# Changing a minibinder against a DUF4262 domain-containing protein

The target is a DUF4262 domain-containing protein from Geodermatophilaceae.

Target sequence: MTTDPQTIAWLDQEDAHLATVVRQSRFAVQYVGSGEEPGEPAFGYTVGLFGLGHPELVMVGLGPERTHALLGEVAAMVVDGRDLVPGELVSWDGWAGRLHVEVCPNPGEVLFAANRFYQRPAEYSVPAYQLAWPHCDGVFPWEAGYPCGPECQPRPGTWRA

Starting binder: MPDFDILLIYIGKDYILVQYITDDDDEYFLLDLEKGEVRELTEEEFEEELERFREEKRERRRR

Every structure here, and every verdict on whether a change helps, harms or preserves binding, is computed rather than measured.

## Step 1: Ile6Thr and Arg61Glu

The model cannot place the starting binder reliably, so its residues have no dependable contacts. What happens if its Ile6, in the first strand, becomes threonine and its Arg61, in the helix, becomes glutamate?

The result is less likely to bind, by the model, and the start remains the working design. The placement is still uncertain, so contacts offer no explanation.

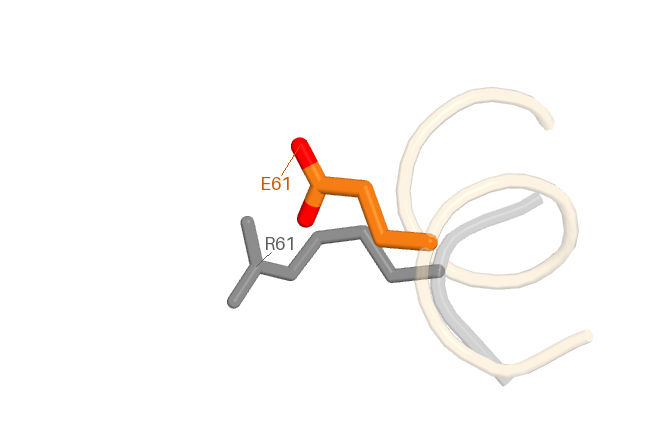
Arg61Glu, with the old binder overlaid on the new pose, the old side chain gray and the new one orange; target residues, blue in close-ups, are too distant to appear. In every panel, a dashed line is a polar contact in that particular model; the text follows the consensus of the predictions, so the two can differ.

## Step 2: Phe4Tyr and Phe53Ala

What if the binder's Phe4, in the opening loop, gains a hydroxyl while Phe53, in the helix, loses its ring?

Predicted binding becomes less likely, and both changes are dropped. No reliable pose emerges, and their effects cannot be separated.

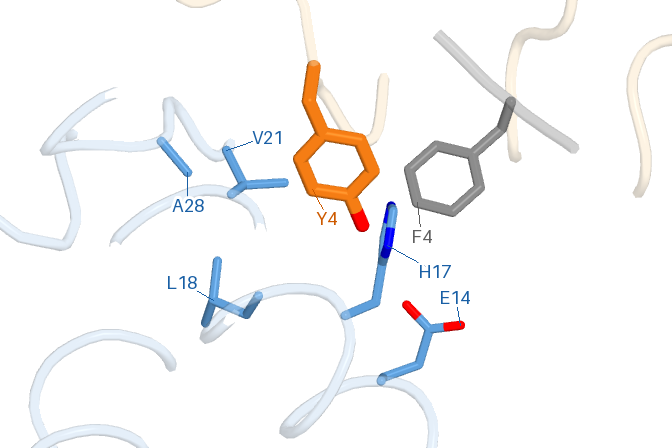
Phe4Tyr, with the old binder overlaid on the new pose, near target Glu14, His17, Leu18, Val21 and Ala28.

## Step 3: Lys57Arg and Arg61Lys

Does it matter if two positive residues on the binder's helix trade places?

By the model, binding is about as likely as before, so the start stays. This variant does have a defined pose: Arg57 meets target Gly35 and forms a salt bridge with Glu40, while Lys61 touches target Glu37 and Glu40 and hydrogen-bonds to the Pro38 backbone. Positive charges suit this acidic loop, yet these contacts bring no clear gain.

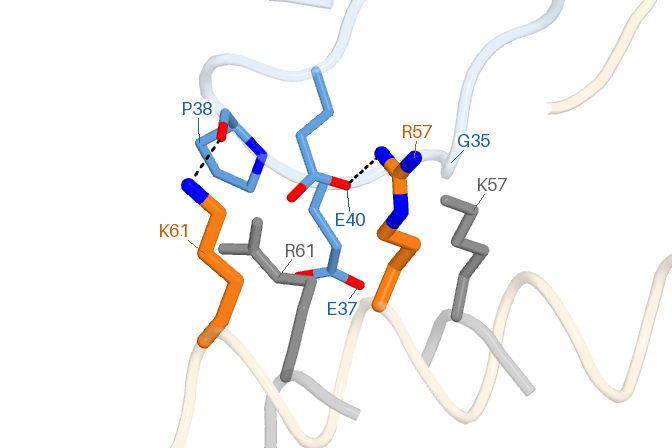
Lys57Arg and Arg61Lys beside target Gly35, Glu37, Pro38 and Glu40.

## Step 4: Met1His, Ile9Val and Phe53Lys

How does the binder fare with histidine at its tip, a shorter side chain in its first strand and lysine replacing a helix phenylalanine?

The model finds it less likely to bind, and it is set aside. Without a trustworthy pose, the cause stays open.

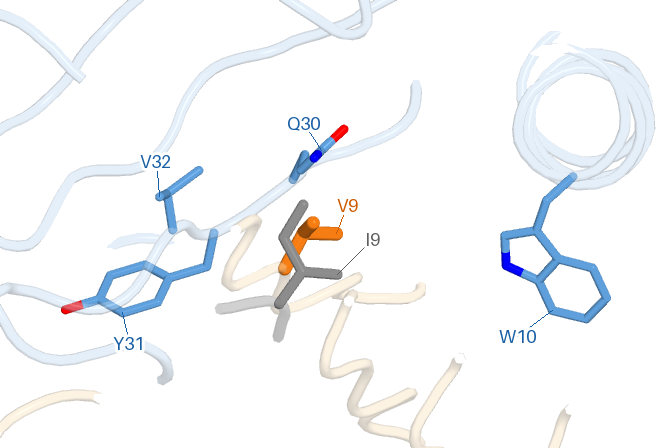
Ile9Val with target Trp10, Gln30, Tyr31 and Val32.

## Step 5: Asp5Leu and Leu8Phe

What comes of making the binder's loop residue Asp5 hydrophobic and its first-strand Leu8 aromatic?

The computed chance of binding falls, and neither change is kept. The added hydrophobic bulk leaves the binder's position unresolved.

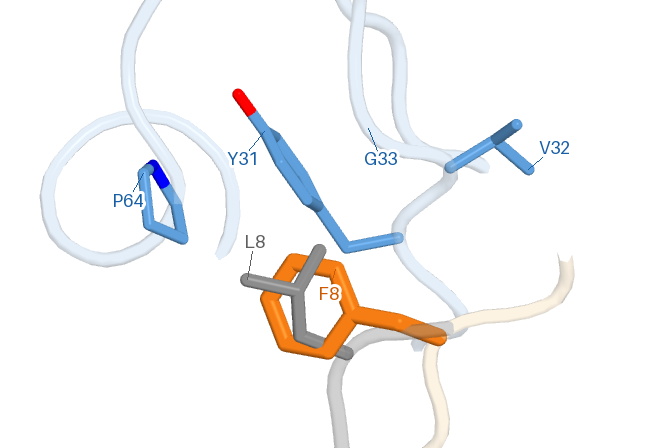
Leu8Phe with target Tyr31, Val32, Gly33 and Pro64.

## Step 6: Leu31Phe

What does a ring do in place of Leu31, in the binder's third strand?

It makes binding less likely in the model, so leucine stays. There is no dependable interface from which to read a reason.

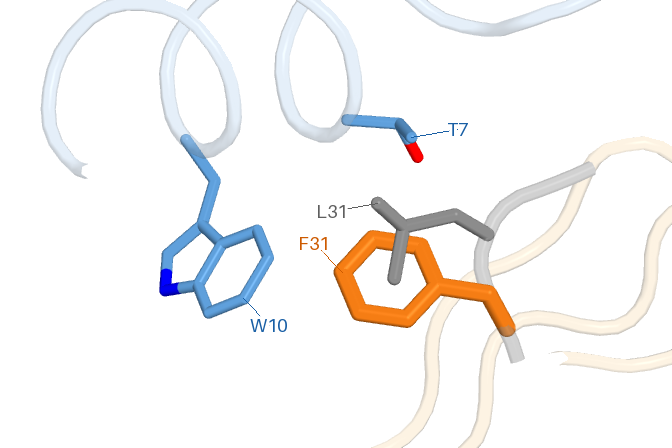
Leu31Phe near target Thr7 and Trp10.

## Step 7: Phe4Arg, Arg58Tyr and Arg61Ser

Suppose the binder gains an arginine in its opening loop and loses two from its helix. Which way does the prediction move?

It moves down: this variant is less likely to bind and is discarded. Its placement is too uncertain to implicate any one change.

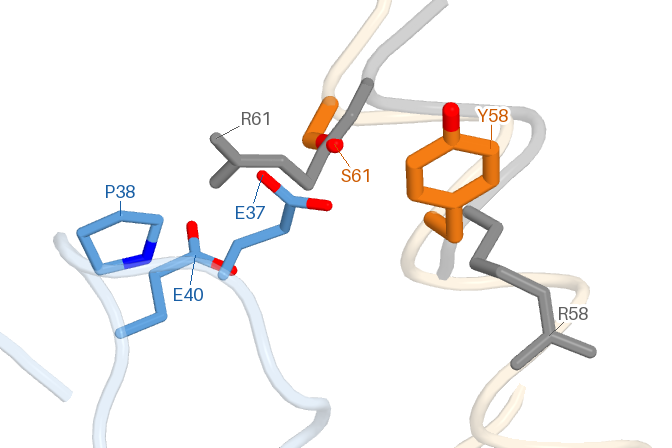
Arg58Tyr and Arg61Ser with target Glu37, Pro38 and Glu40.

## Step 8: Leu33Gln and Glu34Asn

What if neighbouring binder loop residues, one hydrophobic and one acidic, both become neutral amides?

Binding is predicted to be less likely, again with no settled pose to explain it. The start carries on.

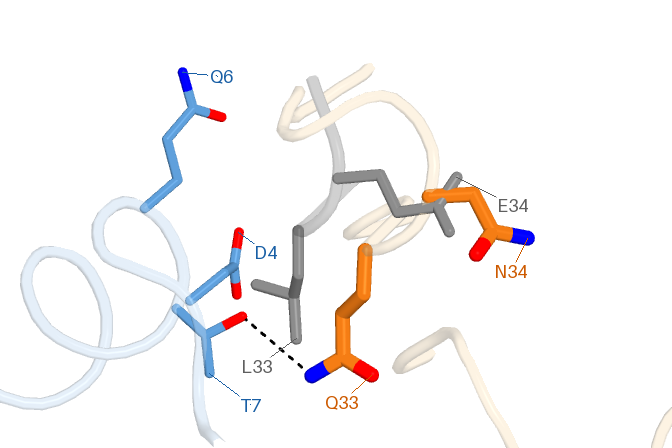
Leu33Gln and Glu34Asn near target Asp4, Gln6 and Thr7.

## Step 9: Lys35Thr

In the same binder loop, what follows from exchanging a long, positive lysine for a short, neutral threonine?

The modelled likelihood of binding hardly moves. The pose remains undetermined, and the change is not adopted.

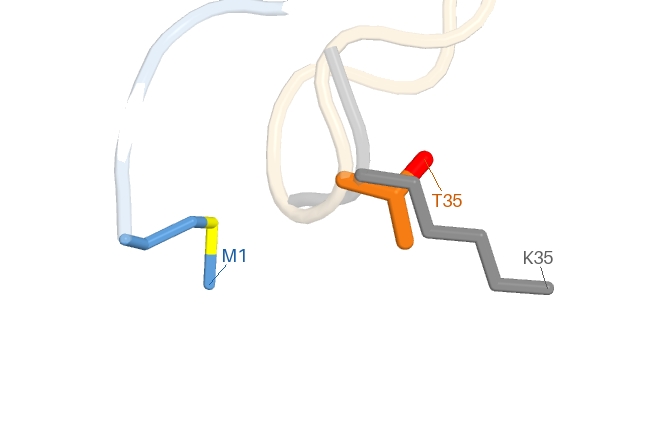
Lys35Thr near target Met1, with the old binder overlaid on the new pose.

## Step 10: Ile6Leu and Tyr20His

What happens when the binder's first-strand Ile6 becomes its isomer leucine and its second-strand Tyr20 becomes histidine?

The model rates this pair far more likely to bind, and it becomes the working design. In the now well-defined pose, Leu6 rests against target Val29, Pro64 and His68, while His20 touches and hydrogen-bonds to target His17. Leucine's branching may suit that largely nonpolar patch, and the smaller polar ring may fit better beside the target helix. Neither change is tested alone, so the credit belongs to the pair.

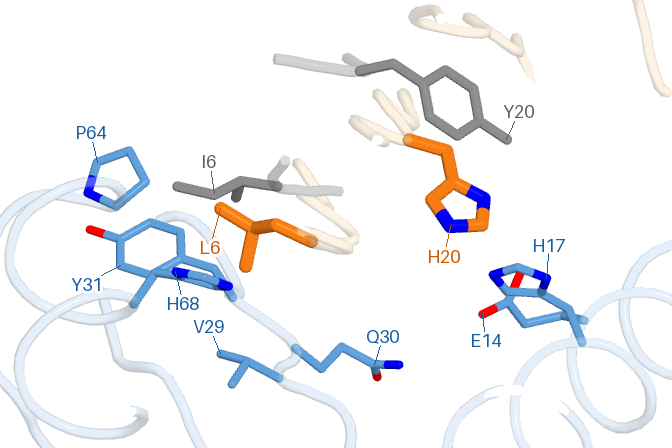
Ile6Leu and Tyr20His among target residues including His17, Val29, Pro64 and His68.

## Step 11: Phe4Leu, Leu8Phe and Phe29Ser

In the working design, Phe4 touches target His68, Leu8 lies against target Tyr31 and Pro64, and third-strand Phe29 meets target Trp10. What if the rings at 4 and 29 go and one appears at 8?

Predicted binding becomes far less likely, and all three changes are rejected. The defined pose is lost. Serine may leave target Trp10 uncovered, or Phe8 may crowd its site. Leu8Phe also features in step 5's decline, but is never isolated.

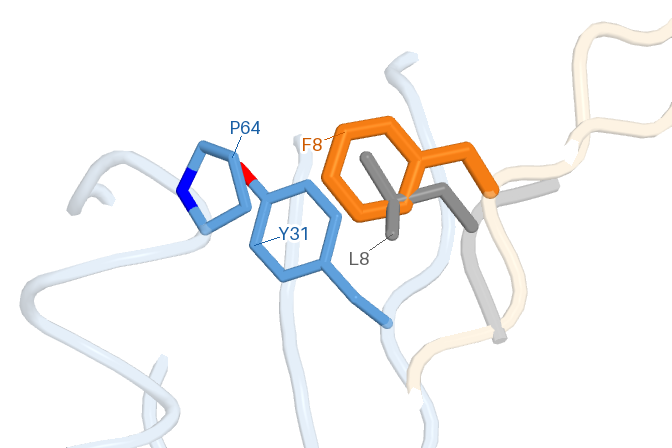
Leu8Phe beside target Tyr31 and Pro64.

## Step 12: Val18Thr

Val18, in the binder's second strand, touches target Trp10. How does threonine, similar in shape but bearing a hydroxyl, compare?

It is more likely to bind, by the model, and joins the working design. Thr18 still touches Trp10. Elsewhere, binder Arg54 gains a salt bridge with target Glu36, and binder Leu7 loses contact with target Gln30. Threonine may preserve the fit while better suiting a partly exposed site, though the local contacts do not explain the gain.

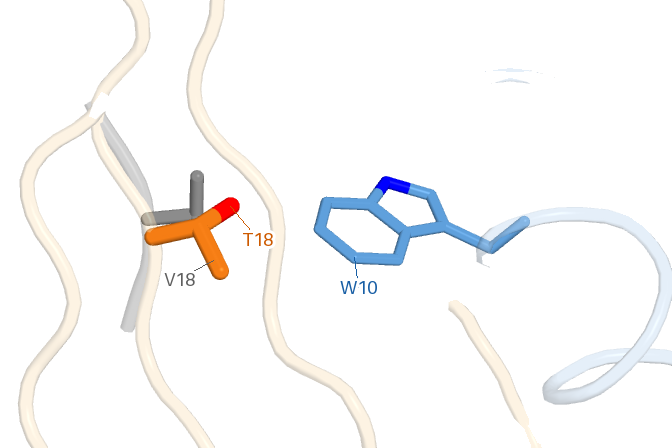
Val18Thr beside target Trp10.

## Step 13: Leu31Phe

Binder Leu31 now sits against target Trp10. How does phenylalanine fare in this setting?

The model judges binding far less likely, and leucine is retained. The binder can no longer be placed reliably. Since this change alone loses in two backgrounds, the larger, rigid ring probably fits poorly, even with an aromatic partner nearby.

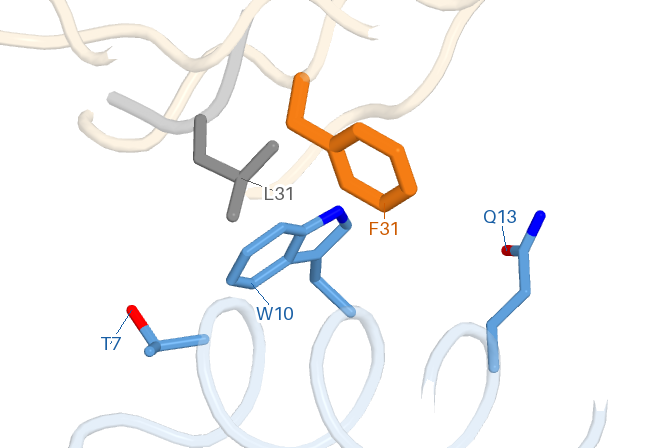
Leu31Phe with target Thr7, Trp10 and Gln13.

## Step 14: Phe4Tyr and Phe53Trp

Binder Phe4 contacts target His68, and binder Phe53 contacts target Ser34. What comes of enlarging both aromatics?

Binding becomes more likely in the prediction, and both changes carry forward. Tyr4 stays against His68, while Trp53 lies on target Gly33. Binder Leu7 gains a backbone hydrogen bond with target Val29 and regains Gln30, and the backbone of binder Asp5 bonds to target His68. Some packing is lost: binder Leu6, Ile9 and Arg54 no longer press against target Pro64, Gln30 and Glu36, respectively.

A broad ring can lie close to glycine's exposed backbone, which may help the strands align. Phe4Tyr loses alongside Phe53Ala in step 2, hinting that bulk at 53 matters, but the backgrounds differ.

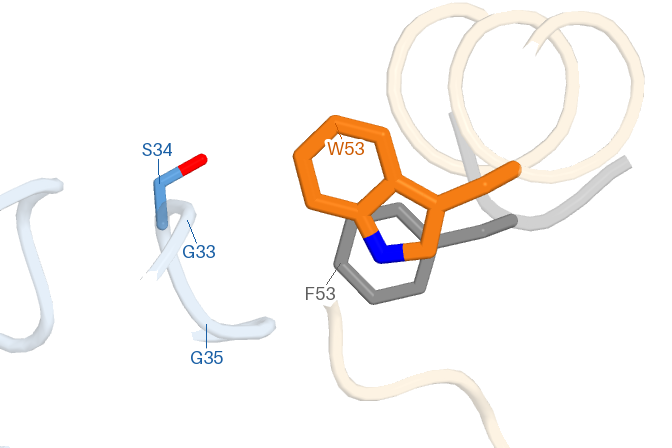
Phe53Trp beside target Gly33, Ser34 and Gly35.

## Step 15: Asp24Tyr

Binder Asp24 occupies a loop with no lasting target contact. What does tyrosine do there?

It leaves the computed likelihood of binding essentially unchanged and is not kept. Tyr24 finds no steady partner either, presumably because this loop lies outside the interface.

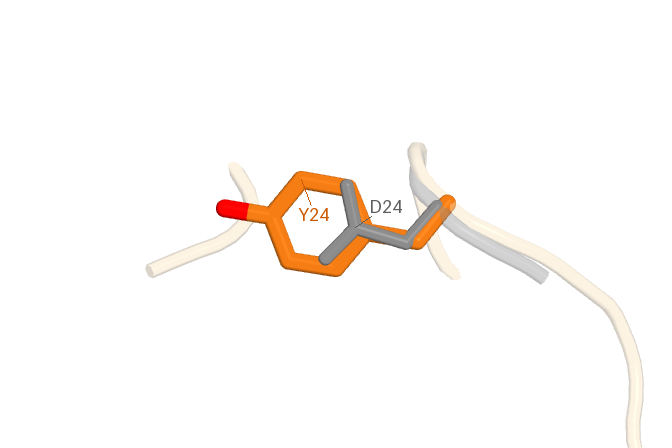
Asp24Tyr, with no target residue near enough to show.

## Step 16: Asp5Asn and Glu34Lys

Binder Asp5 touches target His17 and Val21, hydrogen-bonding to His17 and, through its backbone, to His68. Binder Glu34 has no steady partner. What if the first of these loop acids turns neutral and the second positive?

This variant is less likely to bind, by the model, so the working design stands. Asn5 trades the old contacts for a backbone hydrogen bond with target Val29, and binder His20 leaves target His17 to bond with Glu14. Lys34 makes no lasting contact. The cost may lie in the lost His17 contacts or in the shift in charge.

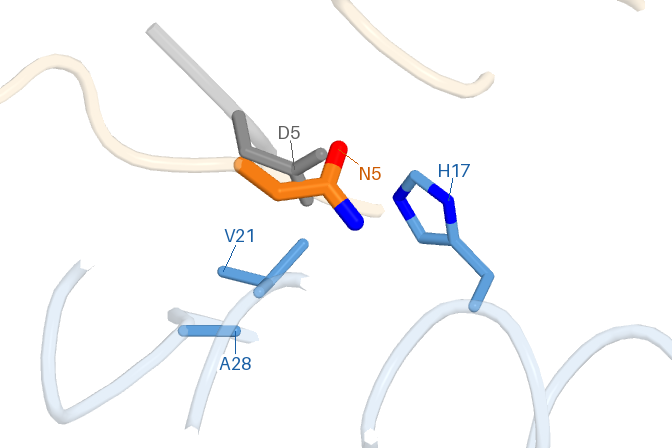
Asp5Asn with target His17, Val21 and Ala28.

## Step 17: Asp5Asn, Leu7Thr and Lys35Thr

Binder Asp5 still engages target His17, Val21 and His68. First-strand Leu7 touches target Glu14 and Gln30 and pairs its backbone with Val29 and Tyr31, while binder Lys35 has no stable contact. What happens when Asp5Asn comes with threonines at 7 and 35?

The model finds the trio more likely to bind, making this the working design. Asn5 touches target Ala28 and hydrogen-bonds with His68 and the backbones of Phe27 and Val29. Thr7 keeps the strand pairing without leucine's packing, and Thr35 only grazes target Gln6.

Around target Trp10, binder Ile9 and Ile16 gain contact, and Thr18 switches from packing to a hydrogen bond. Binder Tyr4 leaves target His68, and binder His20 loses its hydrogen bond to target His17. The smaller Thr7 may let the strand settle so that Asn5 finds partners it lacks in step 16, but no variant isolates that effect.

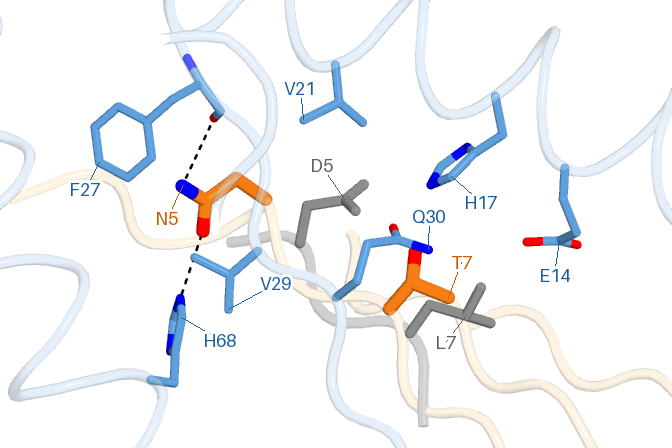
Asp5Asn and Leu7Thr among target residues including Glu14, Phe27, Val29, Gln30 and His68.

## What this target wants from a binder

Step 17 gives the best design, predicted to be far more likely to bind than the start. It carries Phe4Tyr, Asp5Asn, Ile6Leu, Leu7Thr, Val18Thr, Tyr20His, Lys35Thr and Phe53Trp.

Final binder: MPDYNLTLIYIGKDYILTQHITDDDDEYFLLDLETGEVRELTEEEFEEELERWREEKRERRRR

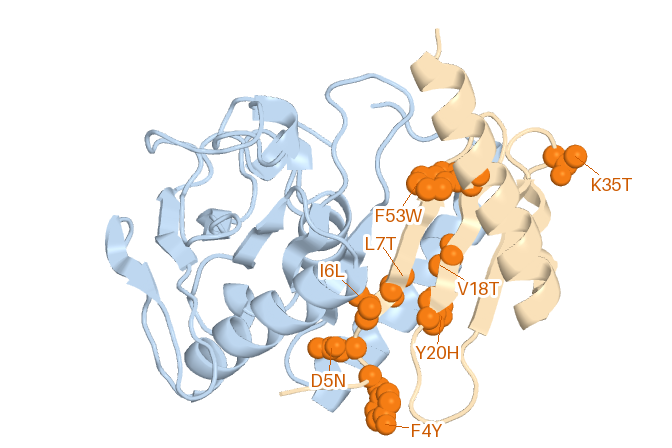
The whole final complex, with the target pale blue, the binder pale orange and side chains that differ from the start as orange spheres.

The predictions favor a binder that pairs with the target's strand, with backbone hydrogen bonds from binder positions 5, 7 and 9 to target Val29, Tyr31 and Gly33. Between those positions, leucine at 6 covers target Val29 and His68, and leucine at 8 covers Tyr31 and Pro64. Histidine at 20 meets target Glu14 and His17; together with Leu6 it brings the largest predicted gain. Asparagine at 5 is favored only in the company of the threonines at 7 and 35.

Around target Trp10, the model favors aliphatic side chains at binder positions 9, 16, 31 and 38, plus a small hydroxyl-bearing one at 18. Along the target's loop, the best design offers a broad aromatic at 53 to Gly33 and an arginine at 60 to Glu36.

The clearest thing to avoid is phenylalanine at binder position 31. Phenylalanine at 8 and removal of the rings at 4, 29 or 53 are also suspect, though tested only in combinations. Changes made alone at the peripheral loop positions 24 and 35 make little predicted difference.